# Shaping an antibody against Arabidopsis protein-tyrosine-phosphatase MKP1

Target sequence: ECSKVADHIYVGGDAVAKDKSILKNNGITHILNCVGFICPEYFKSDFCYRSLWLQDSPSEDITSILYDVFDYFEDVREQSGRIFVHCCQGVSRSTSLVIAYLMWREGQSFDDAFQYVKSARGIADPNMGFACQLLQCQKRVHA

Starting Fv, with heavy chain (HC) and light chain (LC) each numbered sequentially: VH: EVQLVESGGGLVQPGRSLRLSCTASGFTFSRAWMDWVRQAPGKGLEWVAEIRSSKNSYATYYAESVKGRFTISRDDSKSIVYLQMNSLRTEDTALYYCARLFYSDWYMDVWGKGTTVTVSS VL: DIQMTQSPSSVSASVGDRVTITCRASQSVSSYLNWYQQKPGKAPKLLIYYASNLQSGVPSRFSGSGSGTDFTLTISSLQPEDFASYFCQQGYSTPLTFGGGTKVEME

Computed backbone of the complex, before any changes:
């Protein structure tokens, strides 16, 4: 399942990441692979890839990379592209980055951004560490 | 005005080398993906090579027929894309076009007029 | 590689005629199919992208349709400036590949 969670942002798991037809049918141009140590860049010449190495662990620090991720999402939006953000199952890591982006771009609270993403992708469920980190950085992201 | 102007073509013997240049103007070159496409006399179009932007780490891709012999590169400060063609063969004889690729739908919206490469003894 | 087969290879037509050119892909390309016009001695010019979208500045007599493997380019009422060669190109998978072309010539 490939879920559209914002105008130019789609989320899914590895099953979608390795299915070129689903990606192309959704007009995907860019892929953010949150689990570069597990999932390869399946279609290197057909999409623009960026890979991150995130563990799905409450102790994983996602706040240090957020502005690099926001810049990437904005670059894709400015180029009229569509970005597919994935981890293994599209539940915690990928959805957490999208929630953070909505907080930053739309000025939404964590709760509002999470509900927005969850309404588009019902299995969205950031681990507790990611949720705590996003709540803690809410004022900074909104400044 | 958006423009692409190719240069560097000529007559060359098999096994020799040539370097093509394509000078771009009228758009933000550093964000663009650039391709080379060739057309043999009286024949159709063949995609040759592509170089992506700095945001894509200048990734390069080649048609199998030229891989290992041709190298695409770019100089963003001069708005120039290059095609270094080594070990040229007679089947490389063609009009070489520089084109800007629009990556969302993979079409070429701006083309140069081309530069002719003739490889013969 | 995805092979693109165009038909006919040439067509003789008169001003005012409706001309239809077809393009078939060896596997599905979704809607990633583009059409180009090429006049003698000139570079190709984009006409249609993503199967059916008309490029800016292209006359409305040109239209494209299709998805998957079968696509058509239609010129509803041929004009003198439309005598040219037409190429399809798939953008679904690298390497990008072109059809062999269709030459539209004056009868």
């Amino acid at each position: 399942e490939c879920s559209k969670v914002a105008d130019h942002i789609y989320v899914g798991g590895d099953a979608v990441a390795k299915d070129k037809s689903i990606l192309k049918n959704n007009g995907i141009t860019h892929i953010l692979n949150c689990v570069g140590f597990i999932c390869p860049e399946y279609f290197k010449s057909d999409f623009c890839y960026r890979s991150l190495w995130l563990q799905d662990s409450p102790s994983e620090d996602i706040t240090s990379i957020l502005y690099d991720v926001f810049d990437y999402f904005e670059d894709v939006r400015e180029q009229s592209g569509r970005i597919f953000v994935h981890c293994c199952q599209g539940v915690s890591r990928s959805t957490s980055l999208v929630i953070a982006y909505l907080m930053w771009r739309e000025g939404q609270s964590f709760d509002d951004a999470f509900q927005y993403v969850k309404s588009a992708r019902g299995i969205a469920d950031p681990n507790m560490g990611f949720a705590c980190q996003l709540l803690q950085c809410q004022k900074r992201v909104h400044a | 005005e958006v423009q692409l102007v190719e240069s560097g073509g000529g007559l060359v013997q098999p096994g020799r080398s040539l370097r093509l240049s394509c000078t771009a103007s009228g758009f933000t070159f550093s964000r663009a993906w650039m391709d080379w496409v060739r057309q043999a006399p009286g024949k159709g179009l063949e995609w040759v090579a592509e170089i992506r932007s700095s945001k894509n780490s200048y990734a390069t891709y080649y048609a199998e027929s030229v891989k290992g012999r041709f190298t695409i590169s770019r100089d963003d400060s001069k708005s120039i894309v290059y095609l270094q063609m080594n070990s040229l063969r007679t089947e490389d004889t063609a009009l070489y076009y520089c084109a800007r690729l629009f990556y969302s739908d993979w079409y070429m919206d701006v083309w140069g007029k081309g530069t002719t490469v003739t490889v013969s003894s | 590689d995805i092979q693109m087969t165009q038909s006919p290879s040439s067509v003789s037509a008169s001003v005012g005629d409706r001309v239809t050119i077809t393009c078939r892909a060896s596997q599905s390309v979704s809607s990633y199919l583009n059409w180009y016009q090429q006049k003698p001695g000139k570079a190709p010019k984009l006409l249609i992208y993503y199967a059916s979208n008309l490029q800016s500045g292209v006359p409305s007599r040109f239209s494209g349709s299709g998805s998957g493997t079968d696509f058509t380019l239609t010129i509803s009422s041929l004009q003198p400036e439309d005598f040219a060669s037409y190429f399809c190109q798939q953008g679904y998978s690298t390497p990008l590949t072109f059809g062999g072309g269709t030459k539209v010539e004056m009868e």

No binding experiment stands behind these structures and outcomes; all are computed predictions.

## The antibody's loops

Problem: Does HC S104G/D105E, in CDR-H3, compromise binding relative to the starting design?

Solution: Probably yes, by prediction, so the start remains the current lead. Neither design docks convincingly, leaving no contacts to explain the difference.

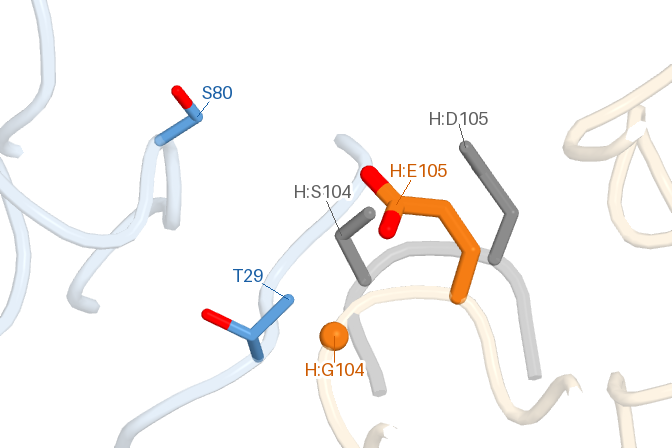
HC S104G/D105E near target Thr29 and Ser80, with old side chains gray, new ones orange and target residues blue. Throughout, dashed lines are the polar contacts of just the one model drawn; some don't hold up in repeat predictions, and the text doesn't count them.

Problem: Would HC R31G/S53N/N56E, in CDR-H1 and CDR-H2, be a gain or a loss?

Solution: A large predicted gain, making this candidate the current lead. A well-defined complex emerges, with HC Glu56 resting against target Cys48, while HC Gly31 and Asn53 make no lasting contact. The substitutions arrive together, so none earns sole credit.

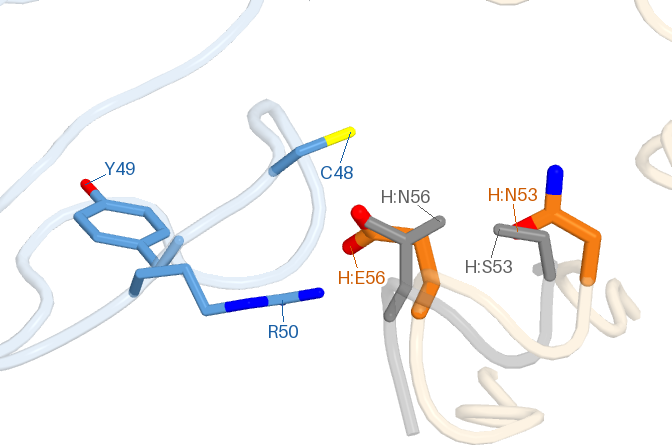
HC S53N/N56E with target Cys48, Tyr49 and Arg50.

Problem: Tell me if HC K55Q/E56L/Y103E with LC S93H compromises binding.

Solution: Yes, predicted binding suffers badly, and the current lead stays. In the lead, HC Lys55 forms a salt bridge with target Asp75, HC Glu56 touches target Cys48, and LC Ser93 hydrogen-bonds to target Lys20. HC Tyr103 lies against target Thr29, His30 and Gln79. The candidate cannot be placed reliably, plausibly because it gives up both a charge pair and aromatic packing.

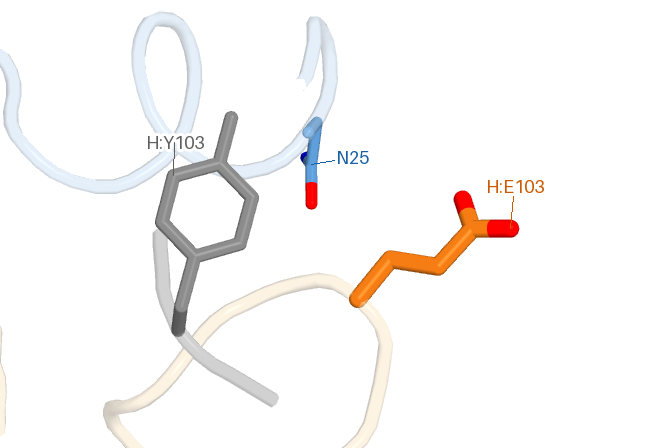
HC Y103E near target Asn25, with the old binder laid onto the new pose.

## Around CDR-H2 and CDR-H3

Problem: Predict the effect of HC A32S/S54K/A59Y/S104N/D105E on complex formation.

Solution: Complex formation is predicted to be favoured, and all five substitutions carry forward. Where alanine made no steady contact, HC Tyr59 in CDR-H2 packs against and hydrogen-bonds to target Lys44. HC Ser104 only grazed target Thr29; asparagine settles against it and bonds to the target backbone at Gln79 and Ser80. Longer reach may explain the gain, although neighbouring contacts also shift. The other three positions stay off the target.

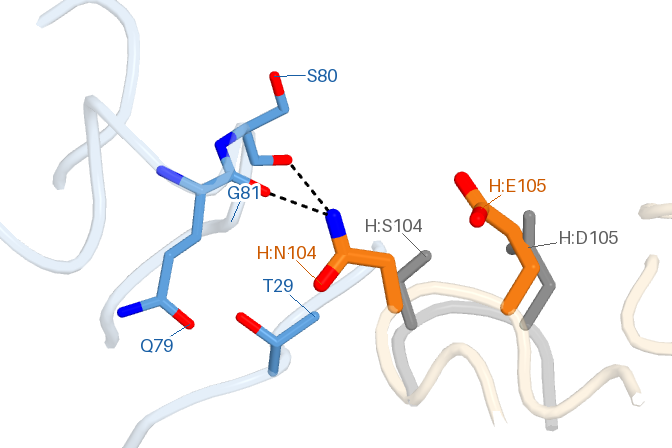
HC S104N/D105E with target Thr29, Gln79, Ser80 and Gly81.

Problem: Would you expect HC S57Y/N104H with LC Y50D to help engagement?

Solution: No, modelled engagement seems unaffected, so none is kept. HC His104 retains asparagine's contacts with target Thr29 and Gln79, but trades the hydrogen bond at target Ser80 for packing, perhaps an even exchange. HC position 57 and LC position 50 make no steady contact before or after.

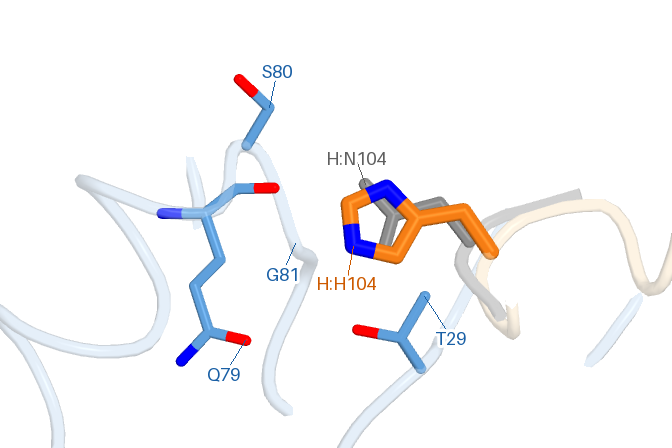
HC N104H with target Thr29, Gln79, Ser80 and Gly81.

Problem: Give me a call on HC S57Y/N104H with LC L96F: keep, cut, or indifferent?

Solution: Indifferent; predicted binding is flat, and the current lead stands. HC Tyr57 now reaches target Arg50, and HC His104 lies against target Thr29, Gln79 and Ser80. However, HC Tyr59 stops packing against target Lys44, possibly offsetting those additions. LC position 96 remains out of contact.

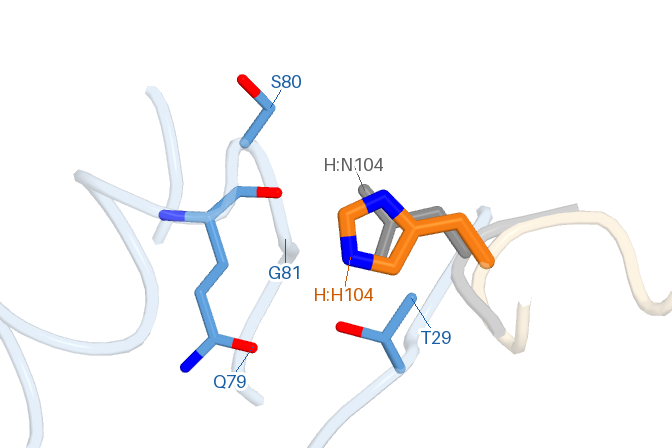
HC N104H beside target Thr29 and Gln79 through Gly81.

## Charge in CDR-L3 and CDR-H2

Problem: Does LC S93E compromise binding relative to the current lead?

Solution: No, it is predicted to match the lead, and is not adopted. Serine's hydrogen bond to target Lys20 becomes a salt bridge, but the glutamate also sits near target Asp46. Attraction and repulsion may cancel.

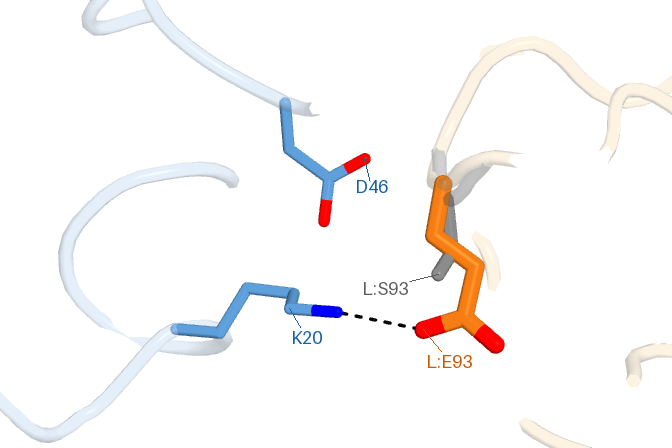
LC S93E with target Lys20 and Asp46.

Problem: Would HC S57D be a gain or a loss?

Solution: Neither, by prediction, so serine stays. Neither side chain holds a contact with the target, which probably leaves the added charge little to do.

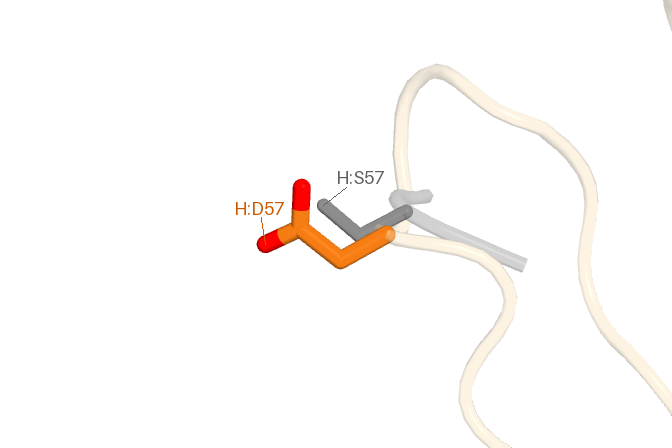
HC S57D, with no target residue close enough to draw.

## The framework beside CDR-H2

Problem: Tell me if HC Y61W/N104H compromises binding.

Solution: It doesn't; it strengthens predicted binding and gives a new current lead. HC Tyr61 rested against target Ser45, whereas the broader tryptophan covers target Lys44 too. HC His104 again swaps a hydrogen bond for packing at target Ser80. As in both earlier histidine candidates, LC Tyr32 gains a hydrogen bond to the backbone of target Lys24. This comparison cannot separate the two substitutions.

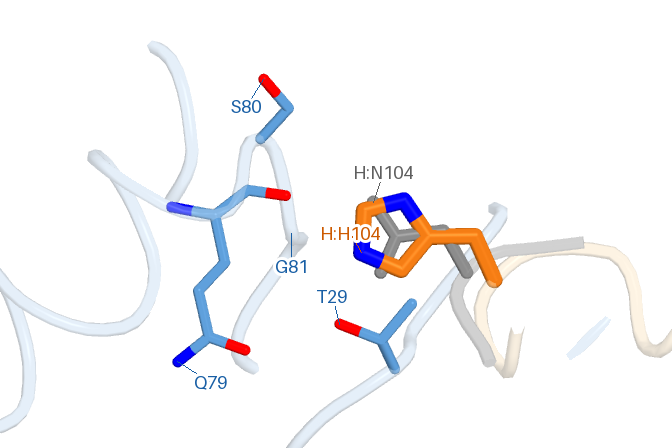
HC N104H near target Thr29, Gln79, Ser80 and Gly81.

Problem: Predict the effect of HC W61Y with LC Y50W on complex formation.

Solution: It is predicted to be disfavoured, and the candidate is dropped. HC Tyr61 gives up target Lys44, while LC Trp50, at a previously idle CDR-L2 position, merely brushes target Lys24. HC Arg52 and LC Thr94 lose their bonds to the target backbone at Lys44 and Ser45, respectively. These losses apparently outweigh gains that include a salt bridge from HC Glu56 to target Arg50.

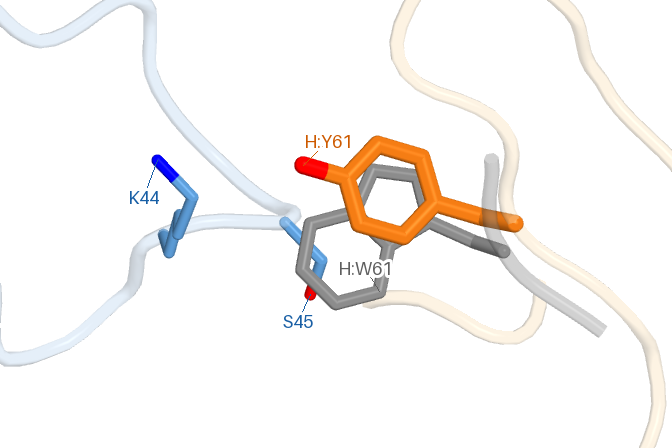
HC W61Y with target Lys44 and Ser45.

## CDR-H2 near target Arg50

Problem: Would you expect HC S57Y/E64D with LC N53E to help engagement?

Solution: No, computed engagement looks unchanged, and the current lead remains. Unlike serine, HC Tyr57 hydrogen-bonds to target Arg50, but without evident benefit. HC position 64 in the framework and LC position 53 in CDR-L2 stay clear of the target.

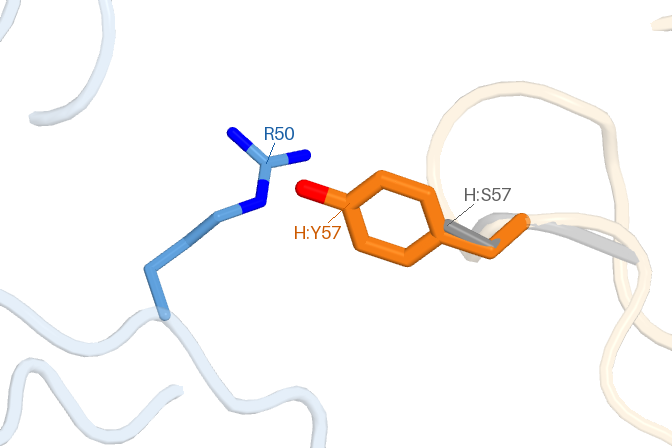
HC S57Y with target Arg50.

Problem: What is your call on HC S57Y/E64D alone: keep, cut, or indifferent?

Solution: Indifferent; predicted binding is level, so neither carries forward. HC Tyr57 only skims target Arg50, and HC Asp64 finds no partner. The tyrosine's contact varies between candidates, suggesting a loose, peripheral interaction.

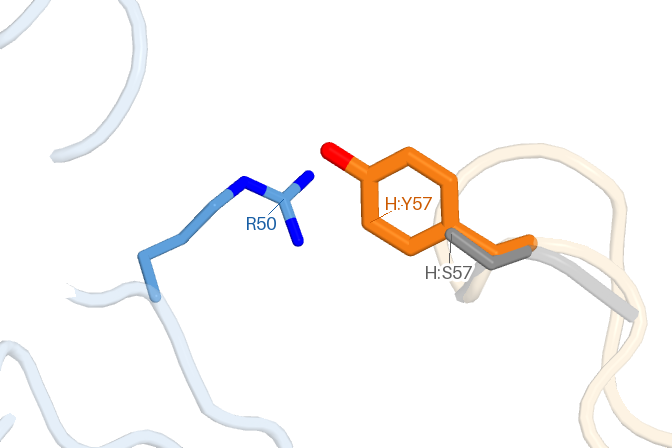
HC S57Y beside target Arg50.

## The framework and CDR-H3

Problem: Does HC W61Y by itself compromise binding?

Solution: No, it matches the current lead in the prediction, and tryptophan is retained. Tyrosine still rests against target Ser45 and replaces packing at target Lys44 with a bond to its backbone. Either ring seems adequate, so tryptophan alone is unlikely to explain the earlier gain, or its removal the loss seen with LC Y50W.

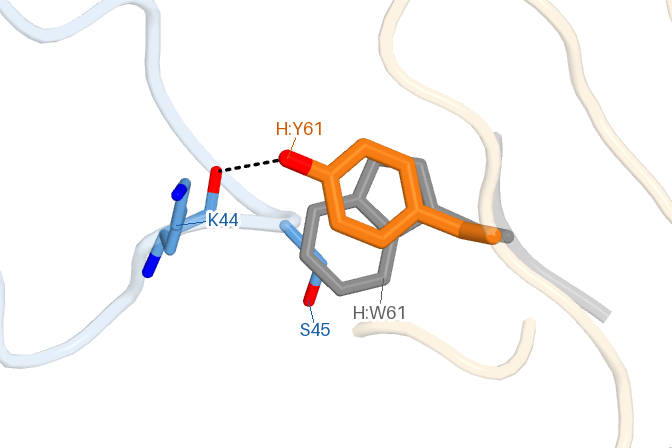
HC W61Y near target Lys44 and Ser45.

Problem: Would HC W61Y/L101M/H104N be a gain or a loss?

Solution: A predicted loss, so the current lead holds. HC Asn104 recovers its bond to the backbone of target Ser80 but stops packing there. HC Tyr61 contacts target Lys44 and Ser45, and HC position 101 stays out of contact. Meanwhile, HC Tyr59 releases target Lys44, and LC Tyr32 loses its bond to target Lys24. Since HC W61Y alone is tolerated, the CDR-H3 substitutions, or their combination with it, are the likely cause.

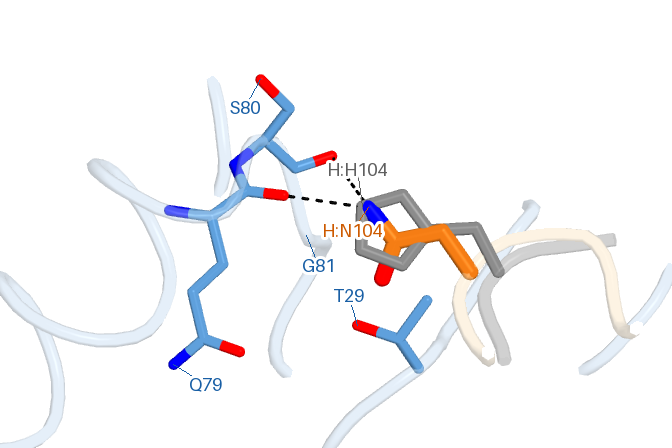
HC H104N with target Thr29, Gln79, Ser80 and Gly81.

## The whole interface

The best design carries HC R31G/A32S/S53N/S54K/N56E/A59Y/Y61W/S104H/D105E with an unchanged LC, and is predicted to bind far better than the start.

Final sequence: VH: EVQLVESGGGLVQPGRSLRLSCTASGFTFSGSWMDWVRQAPGKGLEWVAEIRNKKESYYTWYAESVKGRFTISRDDSKSIVYLQMNSLRTEDTALYYCARLFYHEWYMDVWGKGTTVTVSS VL: DIQMTQSPSSVSASVGDRVTITCRASQSVSSYLNWYQQKPGKAPKLLIYYASNLQSGVPSRFSGSGSGTDFTLTISSLQPEDFASYFCQQGYSTPLTFGGGTKVEME

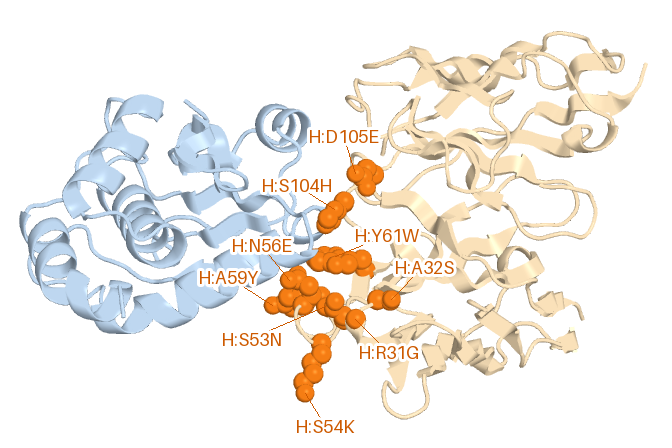
The final complex, with the target pale blue, the binder pale orange and side chains that differ from the start as orange spheres.

The predictions favour aromatic rings around target Lys44 and Ser45: HC Tyr59 and either tryptophan or tyrosine at HC position 61, with HC Arg52 bonding to the nearby target backbone. HC Trp33 and Glu56 cover target Cys48, and positive HC Lys55 pairs with target Asp75.

In CDR-H3, they favour rings that both pack and hydrogen-bond, HC Tyr103 and His104, around target Thr29 and Gln79, with HC Trp106 against target Asp46. LC Tyr32 and Tyr92 lie against target Lys24, while the small polar LC Ser30, Ser93 and Thr94 bond to target Asn25, Lys20 and Asp46, respectively.

They disfavour stripping out the charge pair and aromatic packing together, or loosening several contacts around target Lys44 and Ser45. Expect little from extra contacts with target Arg50, or from an acid that reaches target Lys20 while also approaching target Asp46.